Researcher: What surface does this minibinder cover on its target, a YbhB/YbcL family Raf kinase inhibitor-like protein?

The target sequence is MIIKSSSFEDKGPIPSKYTCDGENISPELSWSGFPEGTKSFALIAEDPDAPAGTWVHWILYDIPVNVTALPEGVPDDEVLSNGARQGLSDFKDIGYGGPCPPRGVHRYFFKLYALDEKLGLKSGLSKKSLLDKIKGHVIAEAEIHGTYSRR

The 65-residue starting binder is RKYPREEFFRRVLRDYERVEKIIKEKRLKEKFKQLKNKVKNGEKLTELEYNVLAYIYHAYEPFIQ

This is the structural model for those sequences.
Amino acid sequence: MIIKSSSFEDKGPIPSKYTCDGENISPELSWSGFPEGTKSFALIAEDPDAPAGTWVHWILYDIPVNVTALPEGVPDDEVLSNGARQGLSDFKDIGYGGPCPPRGVHRYFFKLYALDEKLGLKSGLSKKSLLDKIKGHVIAEAEIHGTYSRR
Amino acid sequence: RKYPREEFFRRVLRDYERVEKIIKEKRLKEKFKQLKNKVKNGEKLTELEYNVLAYIYHAYEPFIQ
Repeated sequence: MIIKSSSFEDKGPIPSKYTCDGENISPELSWSGFPEGTKSFALIAEDPDAPAGTWVHWILYDIPVNVTALPEGVPDDEVLSNGARQGLSDFKDIGYGGPCPPRGVHRYFFKLYALDEKLGLKSGLSKKSLLDKIKGHVIAEAEIHGTYSRR
Repeated sequence: RKYPREEFFRRVLRDYERVEKIIKEKRLKEKFKQLKNKVKNGEKLTELEYNVLAYIYHAYEPFIQ
């Protein structure tokens, strides 16, 4: 399974458009090569380099198996038009919050999980709650990361 | 967690007008104002609220004049 972006190269710089220094909108993502038996996806975007420990920037789940891409600028809705649900980031908000590192170059990982069920989870789950719910259902994982630093 | 919470709150109360001026992204600005006002009013923050306030303050404090 592979995940990619038209907005940035793997391990490459994230344009400021997708950060607190720009429009602060989600980048485009697309994926393929998931196993037979995949029924849904989950996505977690996070910064492991944050000073206080891993900072969660974006949570999606119950992404239908027929959805294999996200456009840039996914809205902050609890339930998306494609049926996916959004969880609660460490900003205590639904939806994407972009890179905003205080200093240095931080890595921003977009982690995709292929699941053997569509679990019908409620919106607003934390990372911990989501991981607890999908435990035992994950049949593949993929990731892409970008980097960002302030001017 | 670079210093005790009381020192952090003193820095927020010292700097918040300058920090607010330079936050351009609307949601981050409103979140910072909301949490800073809790500190200003002597209200207790949850752990999550503290972490959000600290995240935003440290993201912008290096850039205030």

Modeller: It covers a patch made mostly of loops. The target offers nonpolar surface at Trp55, Phe91, Cys20 and Cys100, and charges at Asp76, Lys92, Asp93 and Arg150. All the structures and binding changes here are computed, not measured.

Researcher: Arg27, in binder helix 2, forms a salt bridge with target Asp76 and a hydrogen bond to the target backbone at Tyr96. Does mutating arginine 27 to asparagine gain affinity?

Modeller: No, predicted affinity falls sharply, and no reliable pose emerges. Asparagine is neutral and probably too short to reach those partners.

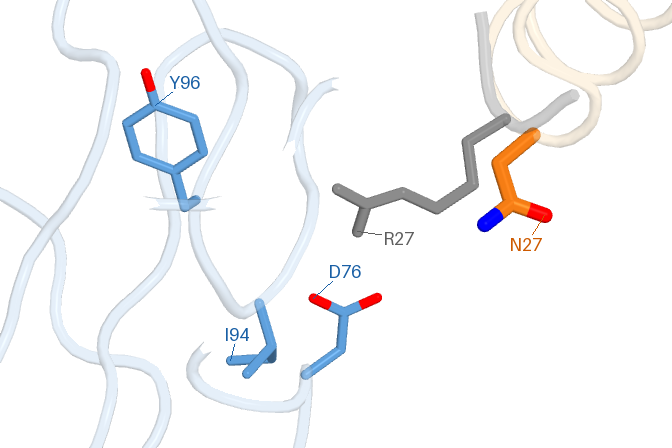
Arginine 27 to asparagine, overlaid on the earlier pose, with the old side chain gray, the new one orange, and target Asp76, Ile94 and Tyr96 blue. Only one of the repeated predictions is pictured each time, with dashes for its possible hydrogen bonds; the text counts only contacts that most of the models share.

Researcher: Lys26 begins binder helix 2 and has no lasting target contact. Does lysine 26 to proline damage binding?

Modeller: It doesn't; predicted binding improves, making this the best design so far. Proline has no lasting contact either, so contacts don't explain the gain. Its rigid ring often suits the start of a helix and may steady this one.

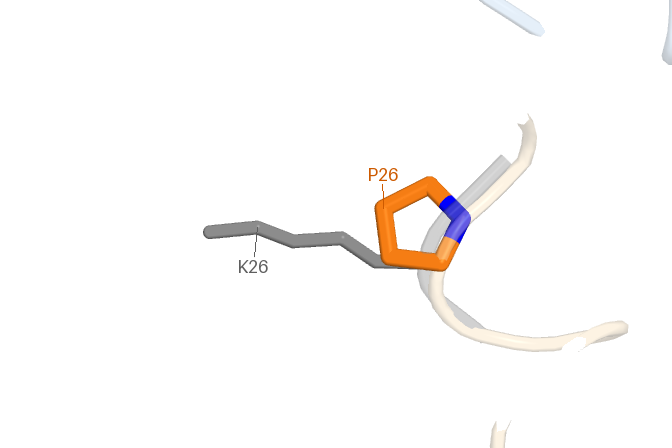
Lysine 26 to proline, with no target residue near enough to draw.

Researcher: Ala59, in binder helix 3, rests against target Cys100, and its backbone hydrogen-bonds to target Arg150. How does alanine 59 to threonine rank against the Pro26 design?

Modeller: The Pro26 design is predicted to bind far more strongly. The variant cannot be placed with confidence, perhaps because a branched side chain crowds a spot where only a methyl fits.

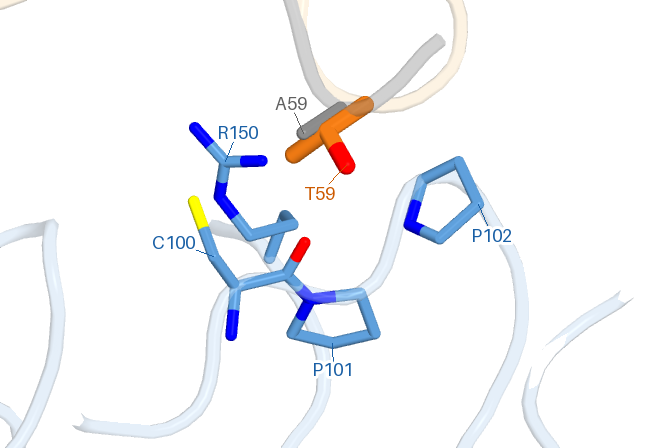
Alanine 59 to threonine, overlaid on the earlier pose beside target Cys100, Pro101, Pro102 and Arg150.

Researcher: The binder's Tyr60 also lies against target Cys100. Which way does binding move with tyrosine 60 to glutamine?

Modeller: Steeply downward in the prediction, with no dependable pose. A flexible amide probably cannot replace the ring's broad packing surface.

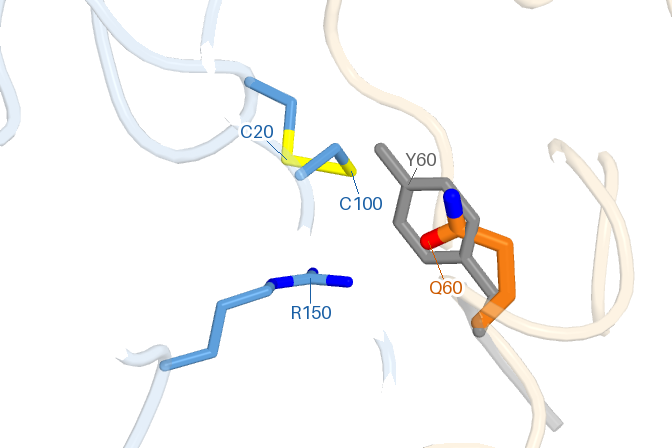
Tyrosine 60 to glutamine, near target Cys20, Cys100 and Arg150.

Researcher: Asn51, in binder helix 3, touches target Trp55. True or false: asparagine 51 to leucine binds about as well as the best design so far?

Modeller: False; modelled binding is much worse. Leucine still touches target Trp55, and binder Val52 gains contact with that ring too, so the contacts leave the loss unexplained.

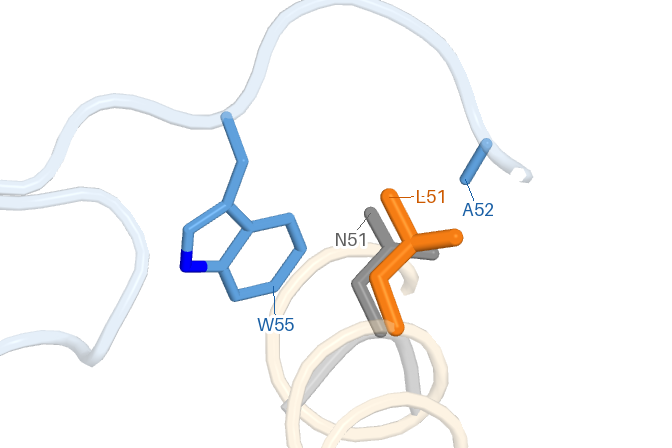
Asparagine 51 to leucine, beside target Ala52 and Trp55.

Researcher: Near the binder's end, Phe63 leans on target Arg150. How does phenylalanine 63 to tyrosine alter recognition?

Modeller: Predicted recognition worsens greatly. Tyrosine keeps the packing and adds a hydrogen bond to that arginine's backbone, while binder Glu25 loses its hydrogen bond to target Asn24. Accommodating the hydroxyl may shift the binder unfavorably.

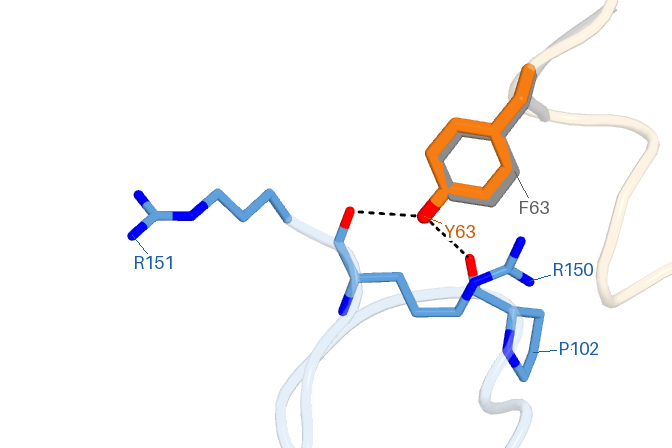
Phenylalanine 63 to tyrosine, with target Pro102, Arg150 and Arg151.

Researcher: Tyr55, in binder helix 3, nestles against target Trp55, Phe91 and Cys100. Does tyrosine 55 to arginine raise affinity?

Modeller: No, computed affinity drops heavily, and the binder's placement becomes uncertain. The likely cost is losing an aromatic ring and putting a charge among nonpolar groups.

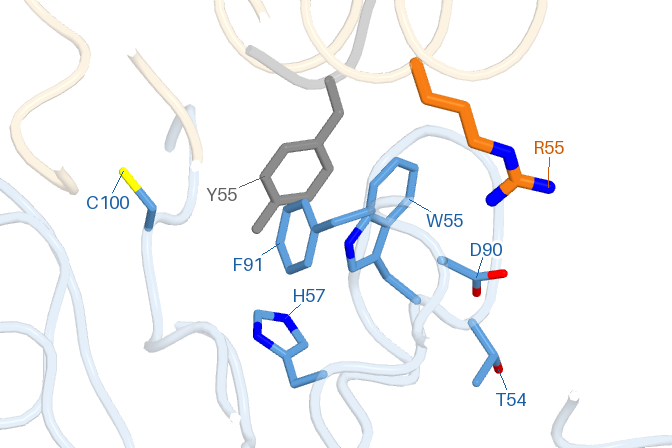
Tyrosine 55 to arginine, among target residues including Trp55, Phe91 and Cys100.

Researcher: One turn earlier, binder Val52 contacts target Phe91. Is valine 52 to phenylalanine damaging?

Modeller: It is; predicted binding suffers badly, and no convincing complex forms. Both residues are hydrophobic, so the ring is probably too large for the space.

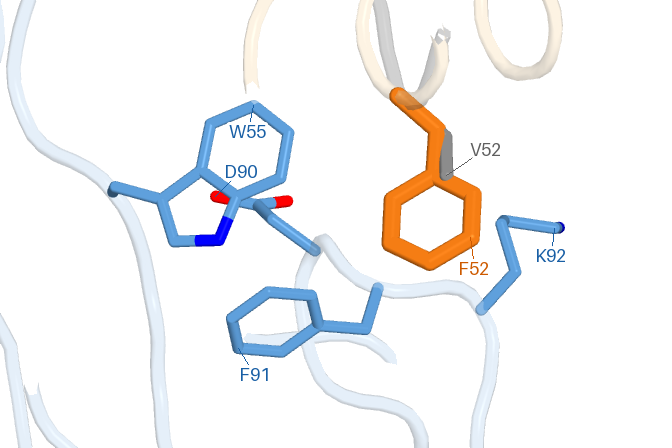
Valine 52 to phenylalanine, overlaid on the earlier pose near target Trp55, Asp90, Phe91 and Lys92.

Researcher: Binder Arg27 still holds target Asp76 and the Tyr96 backbone. Which binds more strongly, arginine 27 to lysine or the best design so far?

Modeller: The best design so far, by a wide predicted margin. Lysine gives no trustworthy pose despite keeping the charge. Together with the asparagine result, this suggests the site needs arginine's reach and its several hydrogen-bond donors.

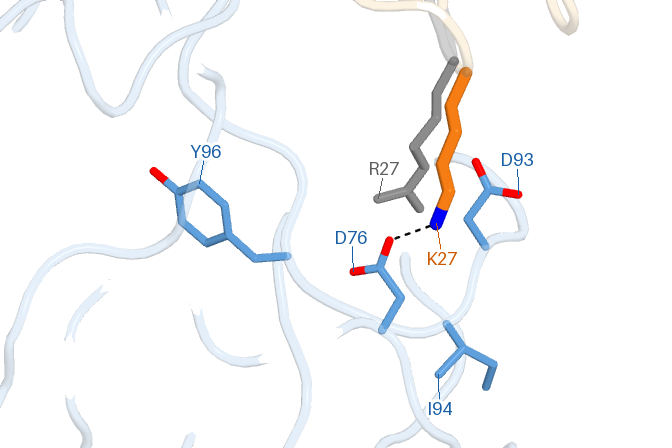
Arginine 27 to lysine, with target Asp76, Asp93, Ile94 and Tyr96.

Researcher: Next along binder helix 2, Leu28 sits against target Phe91. In which direction does leucine 28 to glutamine take binding?

Modeller: Far downward, as modelled. Glutamine only grazes target Cys20, Phe91 and Cys100, and its polar amide seems a poor match for that greasy surface.

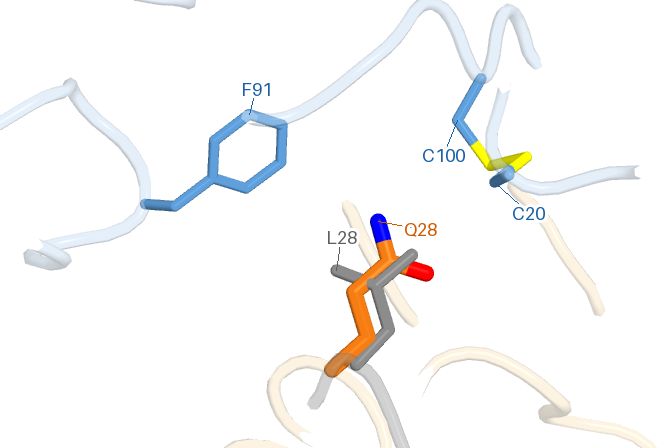
Leucine 28 to glutamine, near target Cys20, Phe91 and Cys100.

Researcher: Glu25, in the binder loop before helix 2, touches and hydrogen-bonds to target Asn24. Is it true that glutamate 25 to valine leaves binding about equal?

Modeller: No, it is predicted to bind better, so Val25 joins Pro26 in the best design so far. Valine contacts target Cys20 as well as Asn24. Binder Arg27 now presses against target Asp76 but loses its bond to the Tyr96 backbone. A compact nonpolar group probably suits the surface by the cysteine.

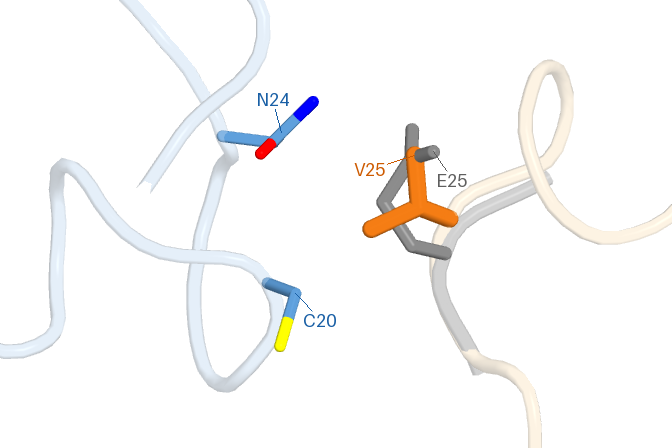
Glutamate 25 to valine, beside target Cys20 and Asn24.

Researcher: His58, in binder helix 3, only brushes target Pro102. What does histidine 58 to tyrosine do to recognition?

Modeller: Predicted recognition is about the same, and histidine stays. Tyrosine makes the same glancing contact, suggesting that neither ring contributes much.

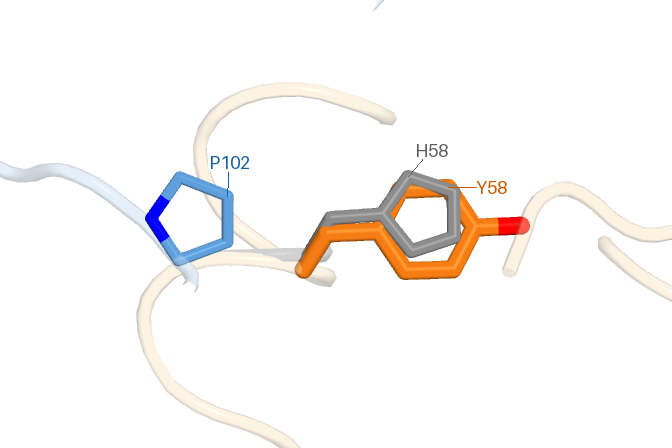
Histidine 58 to tyrosine, next to target Pro102.

Researcher: Lys31, in binder helix 2, pairs with target Asp93 and hydrogen-bonds to the backbone of target Lys92. Does lysine 31 to serine improve affinity?

Modeller: No, computed affinity is essentially unchanged, so lysine remains. Serine has no persistent contact, while binder Val52 gains one with target Lys92. That may compensate, or the salt bridge may be worth little.

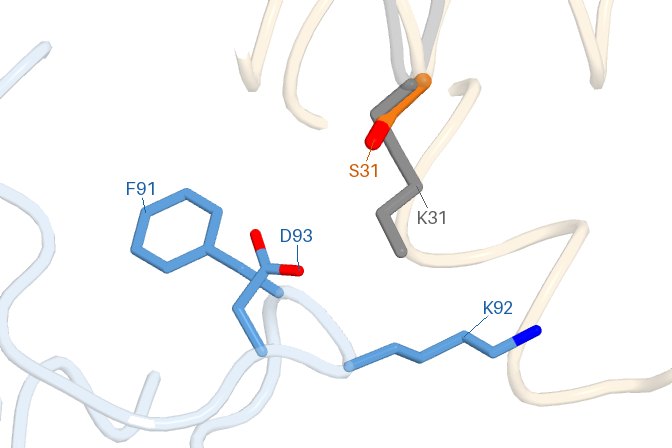
Lysine 31 to serine, with target Phe91, Lys92 and Asp93.

Researcher: Binder Val25 lies against target Cys20 and Asn24. Does valine 25 to histidine harm binding?

Modeller: It does, severely, according to the prediction, and the pose is left in doubt. The wider, more polar ring may not fit where valine does.

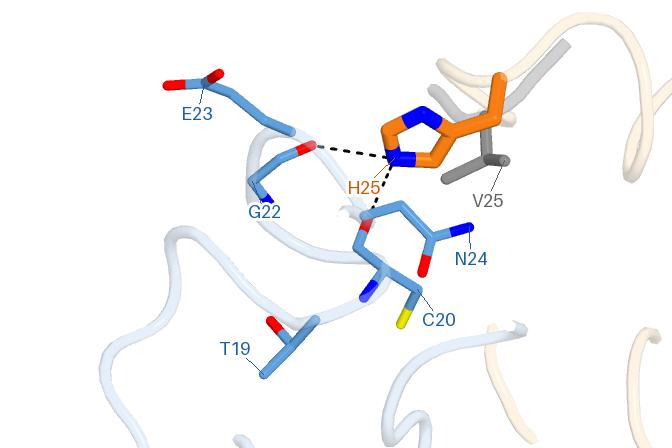
Valine 25 to histidine, near target residues including Cys20 and Asn24.

Researcher: Binder Val52 now touches both Trp55 and Phe91 of the target. Where does valine 52 to tyrosine rank against the best design so far?

Modeller: Far below it in predicted binding, with no credible placement. As with phenylalanine, crowding against the target's rings is the likely cause.

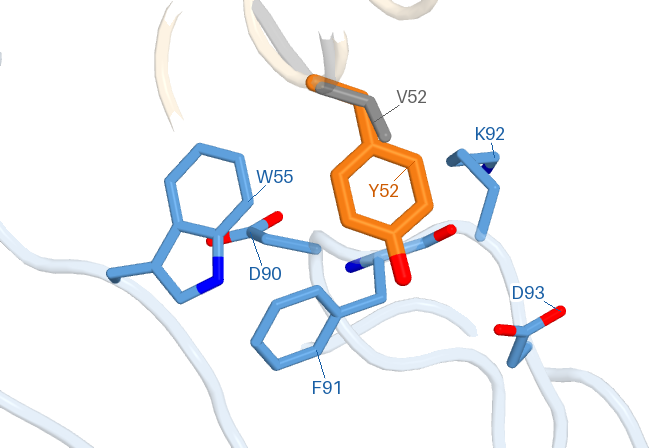
Valine 52 to tyrosine, overlaid on the earlier pose near target residues including Trp55, Phe91 and Lys92.

Researcher: Leu48, early in binder helix 3, rests on target Lys92. Which way does leucine 48 to aspartate move binding?

Modeller: Upward in the prediction, and Asp48 is carried forward. Aspartate keeps the contact with target Lys92 and adds a salt bridge to it, which plausibly accounts for the gain.

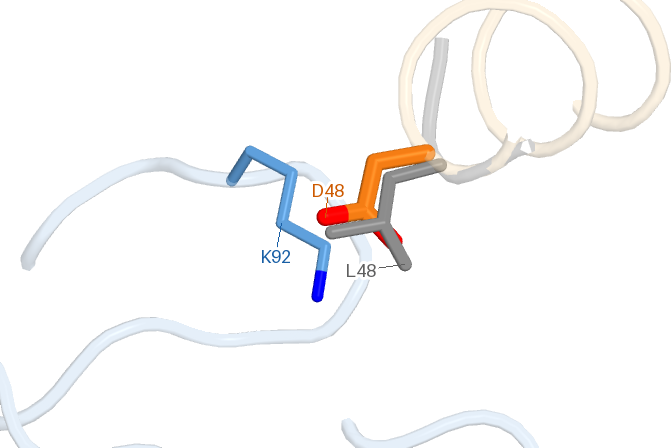
Leucine 48 to aspartate, beside target Lys92.

Researcher: Consider valine 25 to lysine, again where the binder meets target Cys20 and Asn24. It binds about as well as the best design so far: true or false?

Modeller: False; it is expected to bind worse. Lysine still touches target Asn24, and adds a salt bridge to Asp76 and a hydrogen bond to the Tyr96 backbone, but leaves Cys20. Binder Lys24 and Lys31 gain hydrogen bonds to the target backbone at Asp21 and Lys92, and binder Tyr55 gains one to target His57.

Against that, binder Arg27 loses its bond to the target's Ile94 backbone, Lys31 its salt bridge to target Asp93, and Tyr55 its packing with target Cys100. The new polar links apparently don't repay those losses.

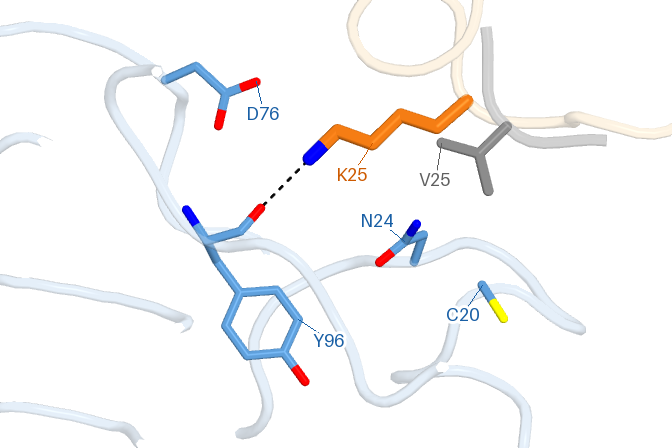
Valine 25 to lysine, with target Cys20, Asn24, Asp76 and Tyr96.

Researcher: In the best design so far, binder Tyr55 meets target Trp55, Phe91 and Cys100. How does tyrosine 55 to phenylalanine affect recognition?

Modeller: Modelled recognition holds about level, and tyrosine is kept. Phenylalanine meets the same partners. Given the arginine result, the ring seems to matter and the hydroxyl very little.

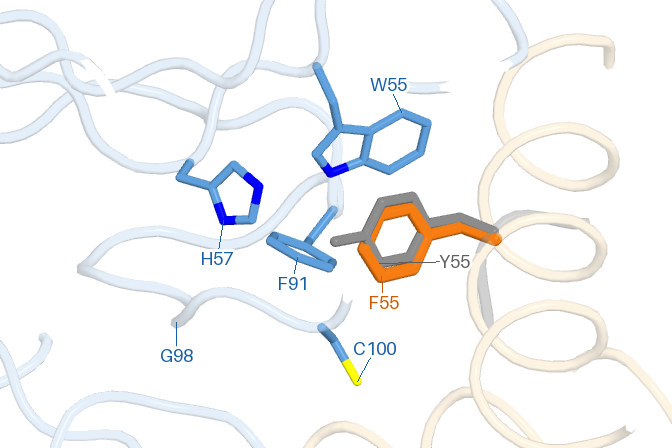
Tyrosine 55 to phenylalanine, among target Trp55, His57, Phe91, Gly98 and Cys100.

Researcher: Which design is best overall?

Modeller: The one combining glutamate 25 to valine, lysine 26 to proline and leucine 48 to aspartate. Its predicted binding is far better than the starting binder's, and its interface is modelled with confidence.

Its sequence is RKYPREEFFRRVLRDYERVEKIIKVPRLKEKFKQLKNKVKNGEKLTEDEYNVLAYIYHAYEPFIQ

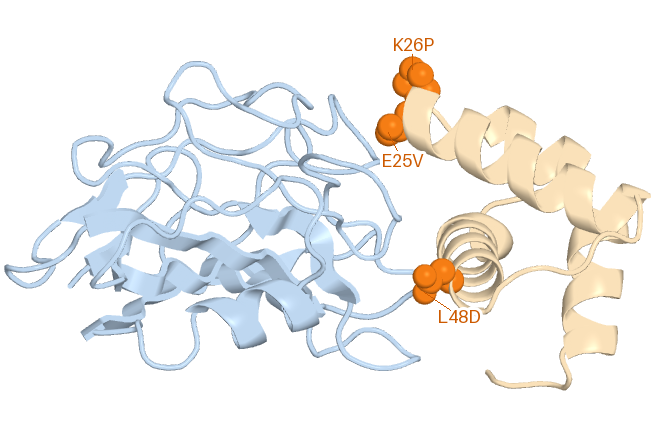
The final complex, with the target pale blue, the binder pale orange, and side chains that differ from the start as orange spheres.

Researcher: What does this target want from a binder?

Modeller: The predictions favor closely fitted packing over the target's Trp55, Phe91 and Cys100. On the binder, that means leucine at 28, a small hydrophobic valine at 52, tyrosine or phenylalanine at 55, tiny alanine at 59 and the tyrosine ring at 60. Binder Asn51 and Phe63 are also preferred to the replacements tried, for less clear reasons.

Around that center, they favor binder Arg27, which in the final design pairs with target Asp76 and Asp93, and an aspartate at binder position 48 facing target Lys92. Compact valine at 25 and proline at 26 suit the entry to helix 2, while binder positions 31 and 58 look tolerant.

They argue against extra bulk at binder positions 52 and 59, glutamine at 28 or 60, arginine at 55, histidine or lysine at 25, and replacing Arg27, even with a residue of the same charge.